The starting design is a 92-residue minibinder that lays its first strand along a thioredoxin from Halobacteriales.

Target sequence: MTTDIETDASAPTEPVHVDGQSELNDAVADYDVVLADFYADWCGPCQMLEPVVEALAAETDAAVAKVDVDENQQLATAYGVRGVPTLVLFADGEQVEEIVGVQGEDELRSLVEQYTA

Starting binder sequence: SLREREGGKRIVFEYRPPPESKTGKRAYIEIYIDEDGNVEVDFYLYDKYGRLIRRMVVESERELLRLLRYLRRVDRDMYRFLRKQLLPLFRR

Folding the sequences together gives this model.
Amino acid sequence: MTTDIETDASAPTEPVHVDGQSELNDAVADYDVVLADFYADWCGPCQMLEPVVEALAAETDAAVAKVDVDENQQLATAYGVRGVPTLVLFADGEQVEEIVGVQGEDELRSLVEQYTA
Amino acid sequence: SLREREGGKRIVFEYRPPPESKTGKRAYIEIYIDEDGNVEVDFYLYDKYGRLIRRMVVESERELLRLLRYLRRVDRDMYRFLRKQLLPLFRR
Repeated sequence: MTTDIETDASAPTEPVHVDGQSELNDAVADYDVVLADFYADWCGPCQMLEPVVEALAAETDAAVAKVDVDENQQLATAYGVRGVPTLVLFADGEQVEEIVGVQGEDELRSLVEQYTA
Repeated sequence: SLREREGGKRIVFEYRPPPESKTGKRAYIEIYIDEDGNVEVDFYLYDKYGRLIRRMVVESERELLRLLRYLRRVDRDMYRFLRKQLLPLFRR
């Protein structure tokens, strides 16, 4: 008799780094709401967004998945990511929003919370 | 300027050249949208070595089209992406 630890729907309270399409797919399948943050280390606006997505992971039920576009070029291409940061929001396994660039924290939080209720 | 206005939106991103890019050019883009829907874009263009080669401030569709014509000539991938991101802001 085994425990079913793979079905825990509680979202992580910190952003998690994903590597490859498989890990992104797993996060999207495992959690009701996933905010994917496509970023690059050289990207100044991405650094501005970092505390915002950390707050969202800690303060909402959304899982935050960070995707380094330089280490995941095929995945970034599949999502058409040419501007960094790009945020892709998934709800119930489906992409529901794409946001290019850093926007205000309150606006992003409101958008995420529309889906976590 | 619009970037200092209260109650508006501010959107900031950097253009990432695709891996096959022949130019390697990058860009830094700030977009300011006030409560009345007026748009100002602050555009910085860098070569593949990170040197600033052009800066433009765009406050109208006419100025945006000028920027897009320039980009079409110097980097068609960047032109296509930024047209998609920026043109709707000035036509609504």

Binder residues Val12, Glu14 and Arg16 form backbone hydrogen bonds with the target's Val102, Val84 and Arg82, respectively. The binder's second strand meets target Trp42 and Pro45, while its second helix rests against target Arg82, Gly83 and Val100. All structures and changes in binding described here are computed, not measured. Each design is compared with its parent, the best design so far.

Glu14Lys is set against the parent, and the predicted advantage goes to the parent. Lysine keeps the backbone bond and the contact with target Trp42 but leaves target Pro45, while binder Ile11 parts from target Gln103. The reduced packing may contribute, though the cause is uncertain.

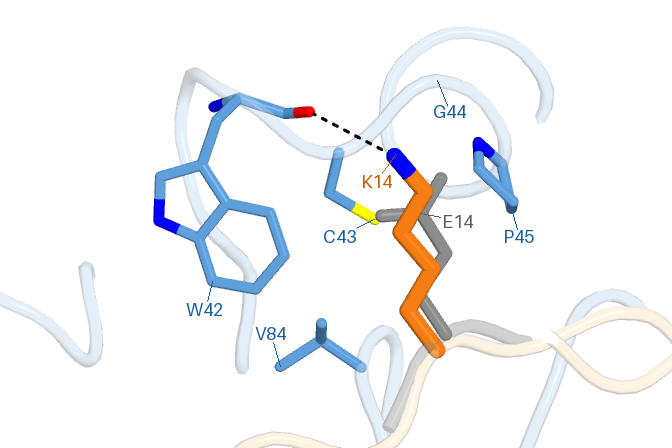
Glu14Lys, with the old side chain in gray, the new one in orange, and target residues including Trp42, Pro45 and Val84 in blue. Only one of the repeated predictions is pictured each time, with dashes for its possible hydrogen bonds; the text goes by what most predictions agree on, which may be fewer bonds.

If Tyr28Ile is applied to the second strand, binding is predicted to stay about level. Isoleucine gives up tyrosine's contact with target Pro45, and binder Glu14 and Arg16 also lose packing. The contacts do not explain why this costs so little.

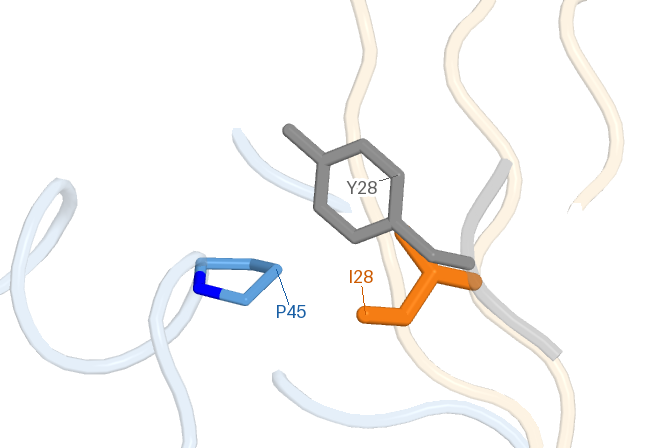
Tyr28Ile beside target Pro45.

Phe13His seems, in the prediction, to hurt binding greatly. Phenylalanine in the first strand lies against target Val100 and Gly101, whereas the histidine variant cannot be placed reliably on the target. This patch may need a nonpolar ring.

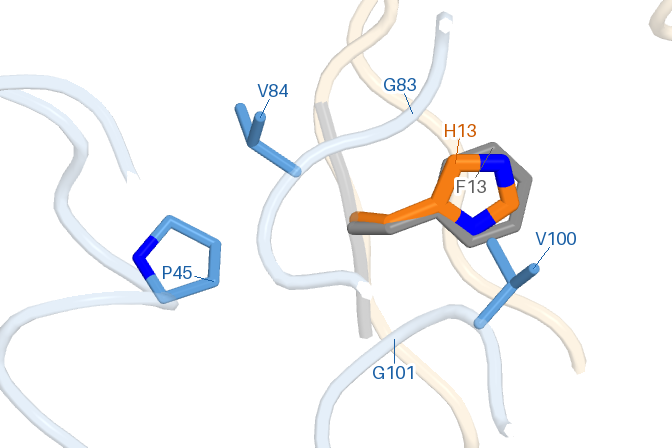
Phe13His with target Val84, Val100 and Gly101.

With Phe81Asp in the second helix, the binder is expected to underperform the parent. Phenylalanine covers target Arg82 and Gly83; aspartate reaches only Arg82. Neither the opposite charge nor a new contact between binder Arg16 and target Val84 appears to make up for the ring.

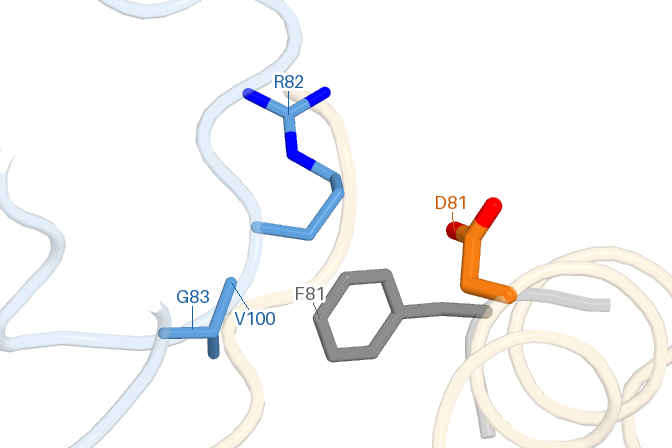
Phe81Asp with target Arg82, Gly83 and Val100.

Evaluated next, Phe81Ser hurts predicted binding. Serine only grazes target Arg82, and although binder Glu14 gains target Cys43, binder residues 14, 16 and 26 all lose target Trp42. A small side chain here may unsettle distant parts of the interface.

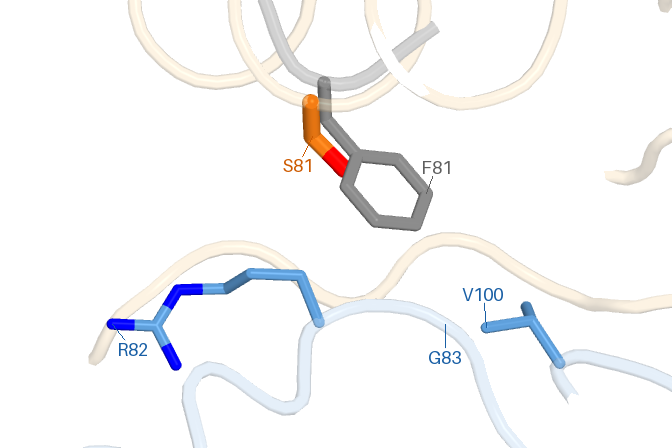
Phe81Ser with target Arg82, Gly83 and Val100.

Between Phe81Gly and the parent, the parent has a large computed advantage. No dependable binding arrangement emerges. Glycine removes the side chain that meets target Arg82 and Gly83, and its flexibility may also weaken the helix.

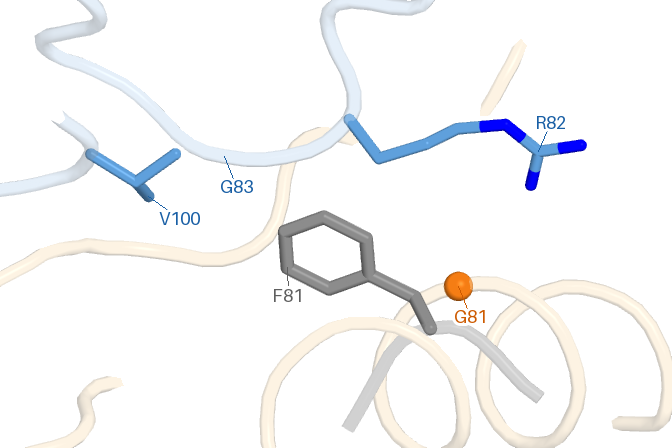
Phe81Gly with target Arg82, Gly83 and Val100.

If Tyr15Ile is made in the first strand, modelled binding stays essentially flat. Tyrosine rests on target Arg82, while isoleucine just brushes it and neighboring Gly83. An aromatic ring is apparently dispensable here.

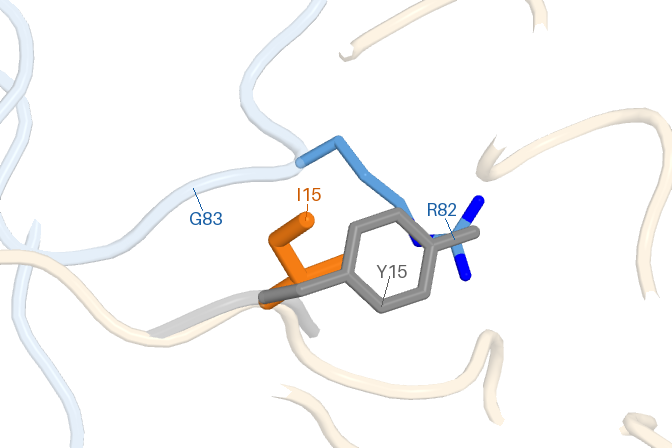
Tyr15Ile beside target Arg82 and Gly83.

Glu14Arg seems to matter little for predicted binding. Like lysine, arginine keeps target Trp42 and the backbone bond but loses target Pro45. Neither positive charge nor that lost contact alone can therefore explain the lysine result.

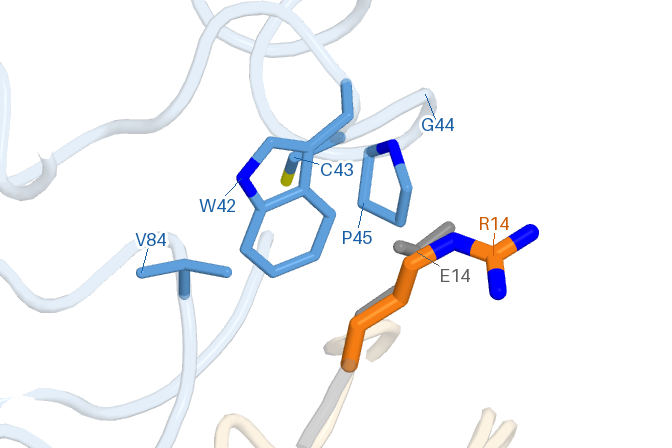
Glu14Arg with target Trp42, Pro45 and Val84.

With Arg16Ile in place, the binder is predicted to outbind the parent. This loop residue retains target Trp42 and its backbone bond, and adds packing against target Val69, Arg82 and Val84. Binder Pro17 also gains a backbone hydrogen bond to target Arg82. A compact, branched hydrocarbon probably suits this largely nonpolar site better than a long, charged chain. The replacement is carried forward.

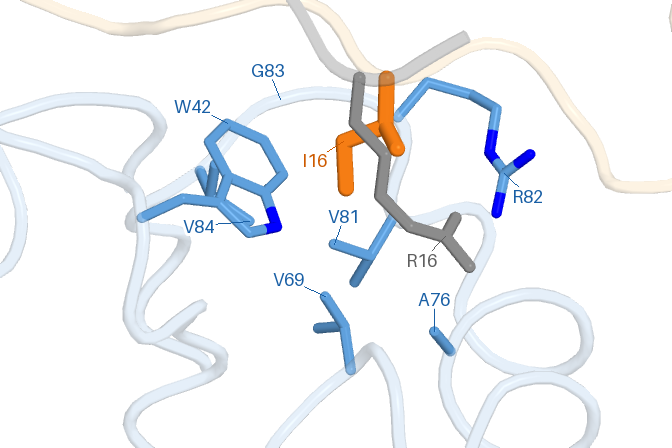
Arg16Ile among target Trp42, Val69, Arg82 and Val84.

Evaluated on this new parent, Glu14Tyr helps computed binding greatly. Tyrosine preserves the backbone bond and spans target Trp42, Cys43 and Pro45, the cysteine being a new contact, while binder Tyr28 leaves Pro45. The broad ring plausibly covers this surface better than a carboxylate does. This design becomes the parent.

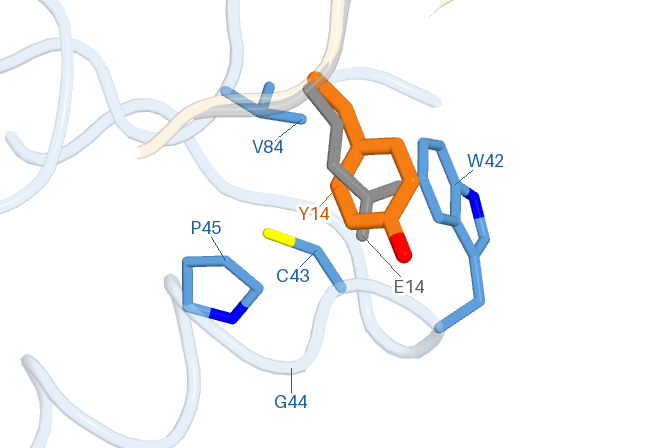
Glu14Tyr with target Trp42, Cys43 and Pro45.

Tyr14Gly versus the parent gives a large predicted advantage to the parent. The backbone bond to target Val84 survives, but all packing from position 14 disappears. Binder Tyr28 returns to target Pro45 without making good the loss, which supports a direct role for the ring at position 14.

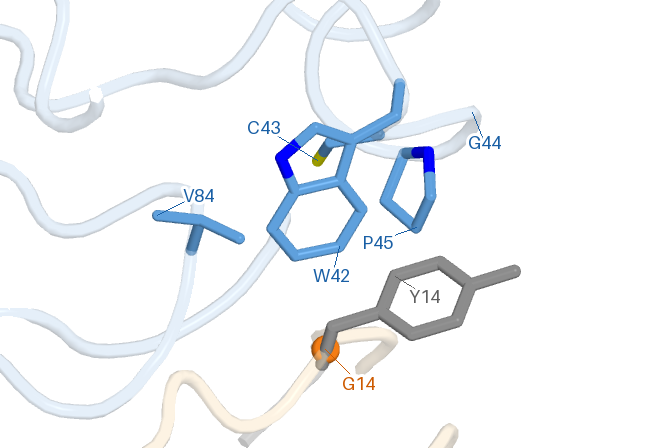
Tyr14Gly with target Trp42, Cys43, Pro45 and Val84.

If Val12Leu is applied to the first strand, binding is expected to rise. Leucine keeps target Pro45 and the backbone bond to target Val102, and also reaches target Met48; binder Tyr28 regains Pro45. The extra carbon probably fills nonpolar space beyond valine's reach. Leu12 joins Tyr14 and Ile16 in the parent.

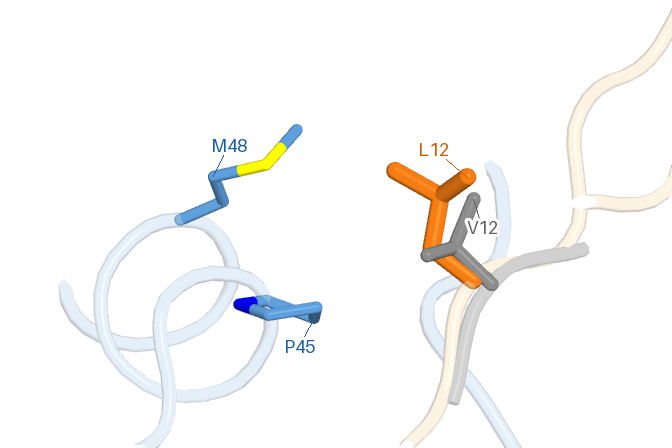
Val12Leu beside target Pro45 and Met48.

Phe81His appears to damage modelled binding severely. In this parent, phenylalanine touches target Val100 as well as Arg82 and Gly83, and histidine retains only Arg82. A smaller, more polar ring seems a poor substitute.

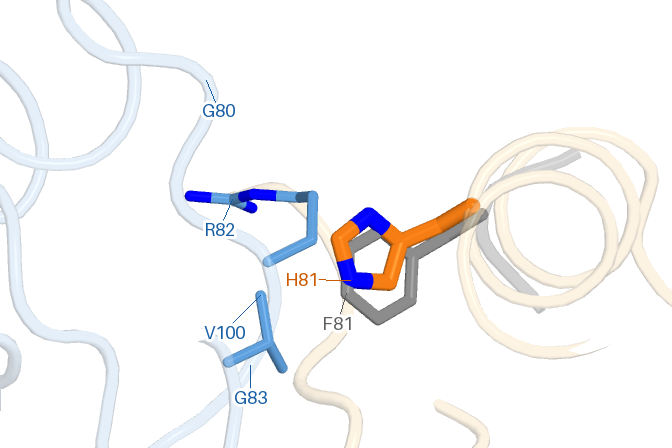
Phe81His with target Arg82, Gly83 and Val100.

With Arg26Thr in the second strand, the binder is predicted to roughly match the parent, which is retained. Arginine leans on target Trp42, whereas threonine makes no lasting contact. Binder Tyr14 and Ile16 may already cover that tryptophan adequately.

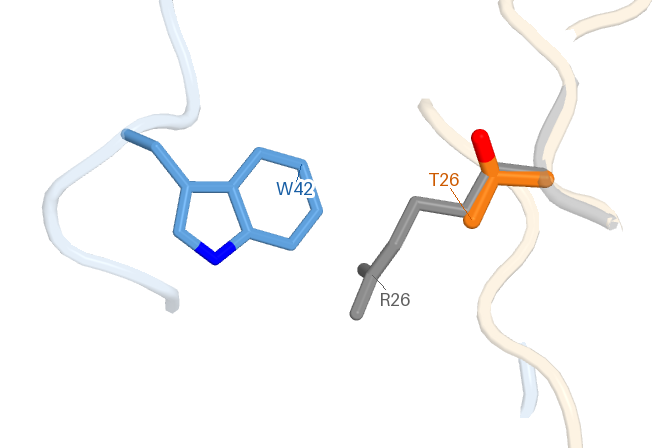
Arg26Thr near target Trp42.

On evaluation, Pro18Asp neither clearly helps nor hurts predicted binding, and it is not kept. Aspartate preserves this loop position's packing against target Arg82 and adds a salt bridge to it. The cost of drawing charges away from water, or of losing proline's rigidity, may offset the attraction.

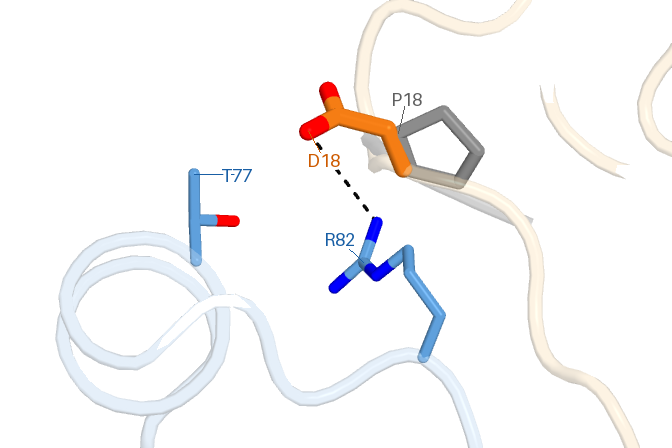
Pro18Asp with target Thr77 and Arg82.

Comparing Tyr15Asn with the parent gives the parent a wide lead in computed binding. Asparagine loses the packing on target Arg82, and binder Pro17 loses its hydrogen bond to the same residue. Since isoleucine is tolerated in an earlier parent, nonpolar bulk or a preference for strand geometry may be what matters.

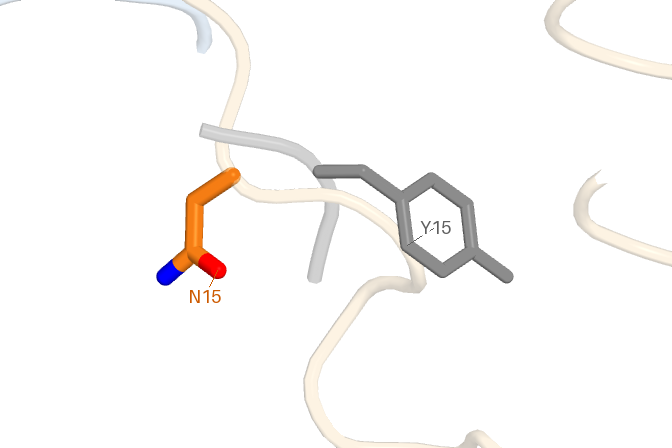
Tyr15Asn, with the old binder laid onto the new pose and no target residue close enough to be drawn.

If Phe13His is applied again, now to the current parent, predicted binding falls steeply. Histidine still meets target Val100 and Gly101, although the bond from binder Pro17 to target Arg82 is lost. Touching the same residues is evidently not enough, perhaps because burying histidine's polar nitrogens is costly.

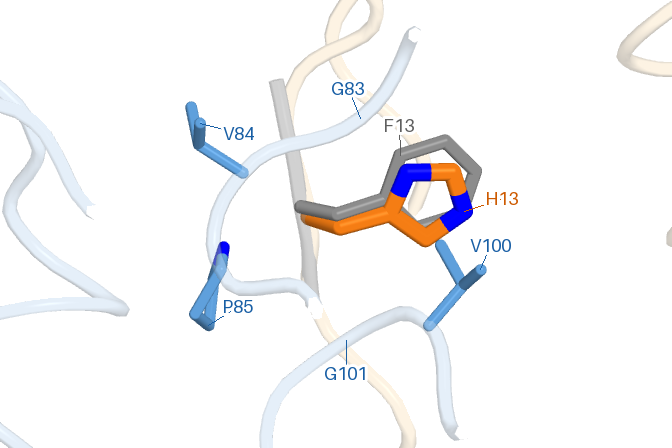
Phe13His with target Pro85, Val100 and Gly101.

Phe81Asn looks very harmful to predicted binding. Asparagine loses target Gly83 and Val100 and scarcely reaches target Arg82. As with every other replacement here, the likely problem is the removal of a large nonpolar surface.

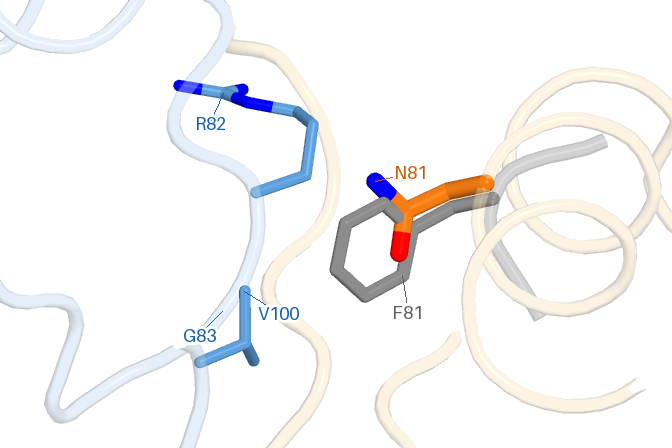
Phe81Asn with target Arg82, Gly83 and Val100.

With Ile16Pro in place, the binder is expected to fall far short of the parent. Proline keeps only target Trp42 and, lacking an amide hydrogen, cannot donate a backbone hydrogen bond. The bonds from binder positions 16 and 17 to target Arg82 both vanish, and binder Phe81 leaves target Val100. Lost pairing and lost packing probably both contribute.

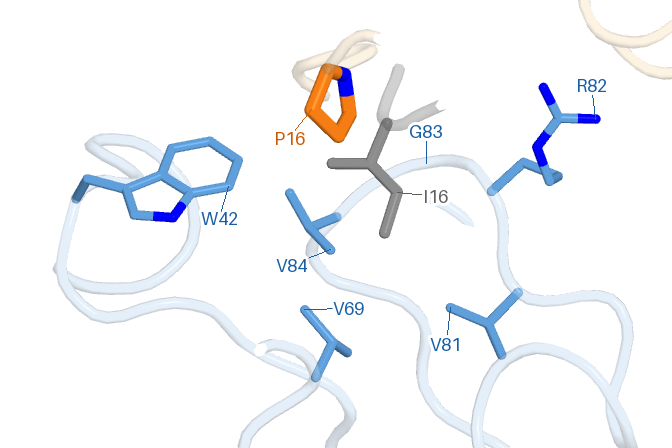
Ile16Pro among target Trp42, Val69, Arg82 and Val84.

The best design overall carries Val12Leu, Glu14Tyr and Arg16Ile. It is predicted to bind far better than the starting design, and its interface is modelled with confidence.

Final binder sequence: SLREREGGKRILFYYIPPPESKTGKRAYIEIYIDEDGNVEVDFYLYDKYGRLIRRMVVESERELLRLLRYLRRVDRDMYRFLRKQLLPLFRR

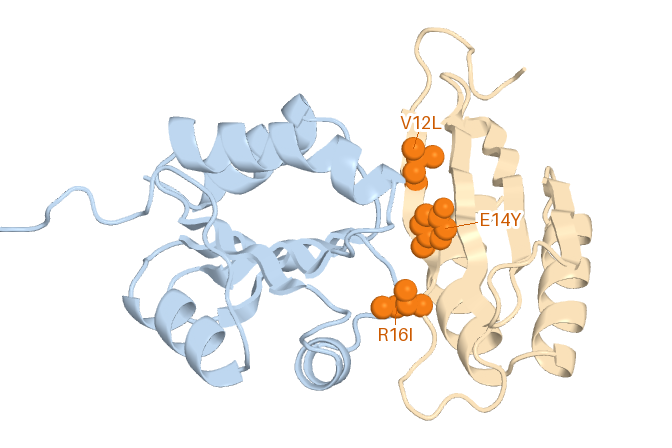
The final complex, with the target in pale blue, the binder in pale orange, and the side chains from Val12Leu, Glu14Tyr and Arg16Ile as orange spheres.

For this target, the predictions favor a binder strand and adjoining loop that pair with the backbone of target Val102, Val84 and Arg82, reinforced by well-fitted, largely nonpolar side chains. They prefer leucine at binder position 12 to reach target Met48, tyrosine at 14 to cover target Trp42, Cys43 and Pro45, and isoleucine at 16 to settle against target Trp42, Val69 and Val84. Binder positions 13 and 81 do best with phenylalanine among the residues tried, and position 15 accepts a bulky tyrosine or isoleucine.

Binder positions 18, 26 and 28 each tolerate the one replacement tested, and an added salt bridge to target Arg82 brings no clear predicted gain. The changes to avoid in the binder, by these predictions, are smaller or more polar residues in place of either phenylalanine, lysine or glycine at 14, asparagine at 15, and a proline at 16 that interrupts the backbone pairing.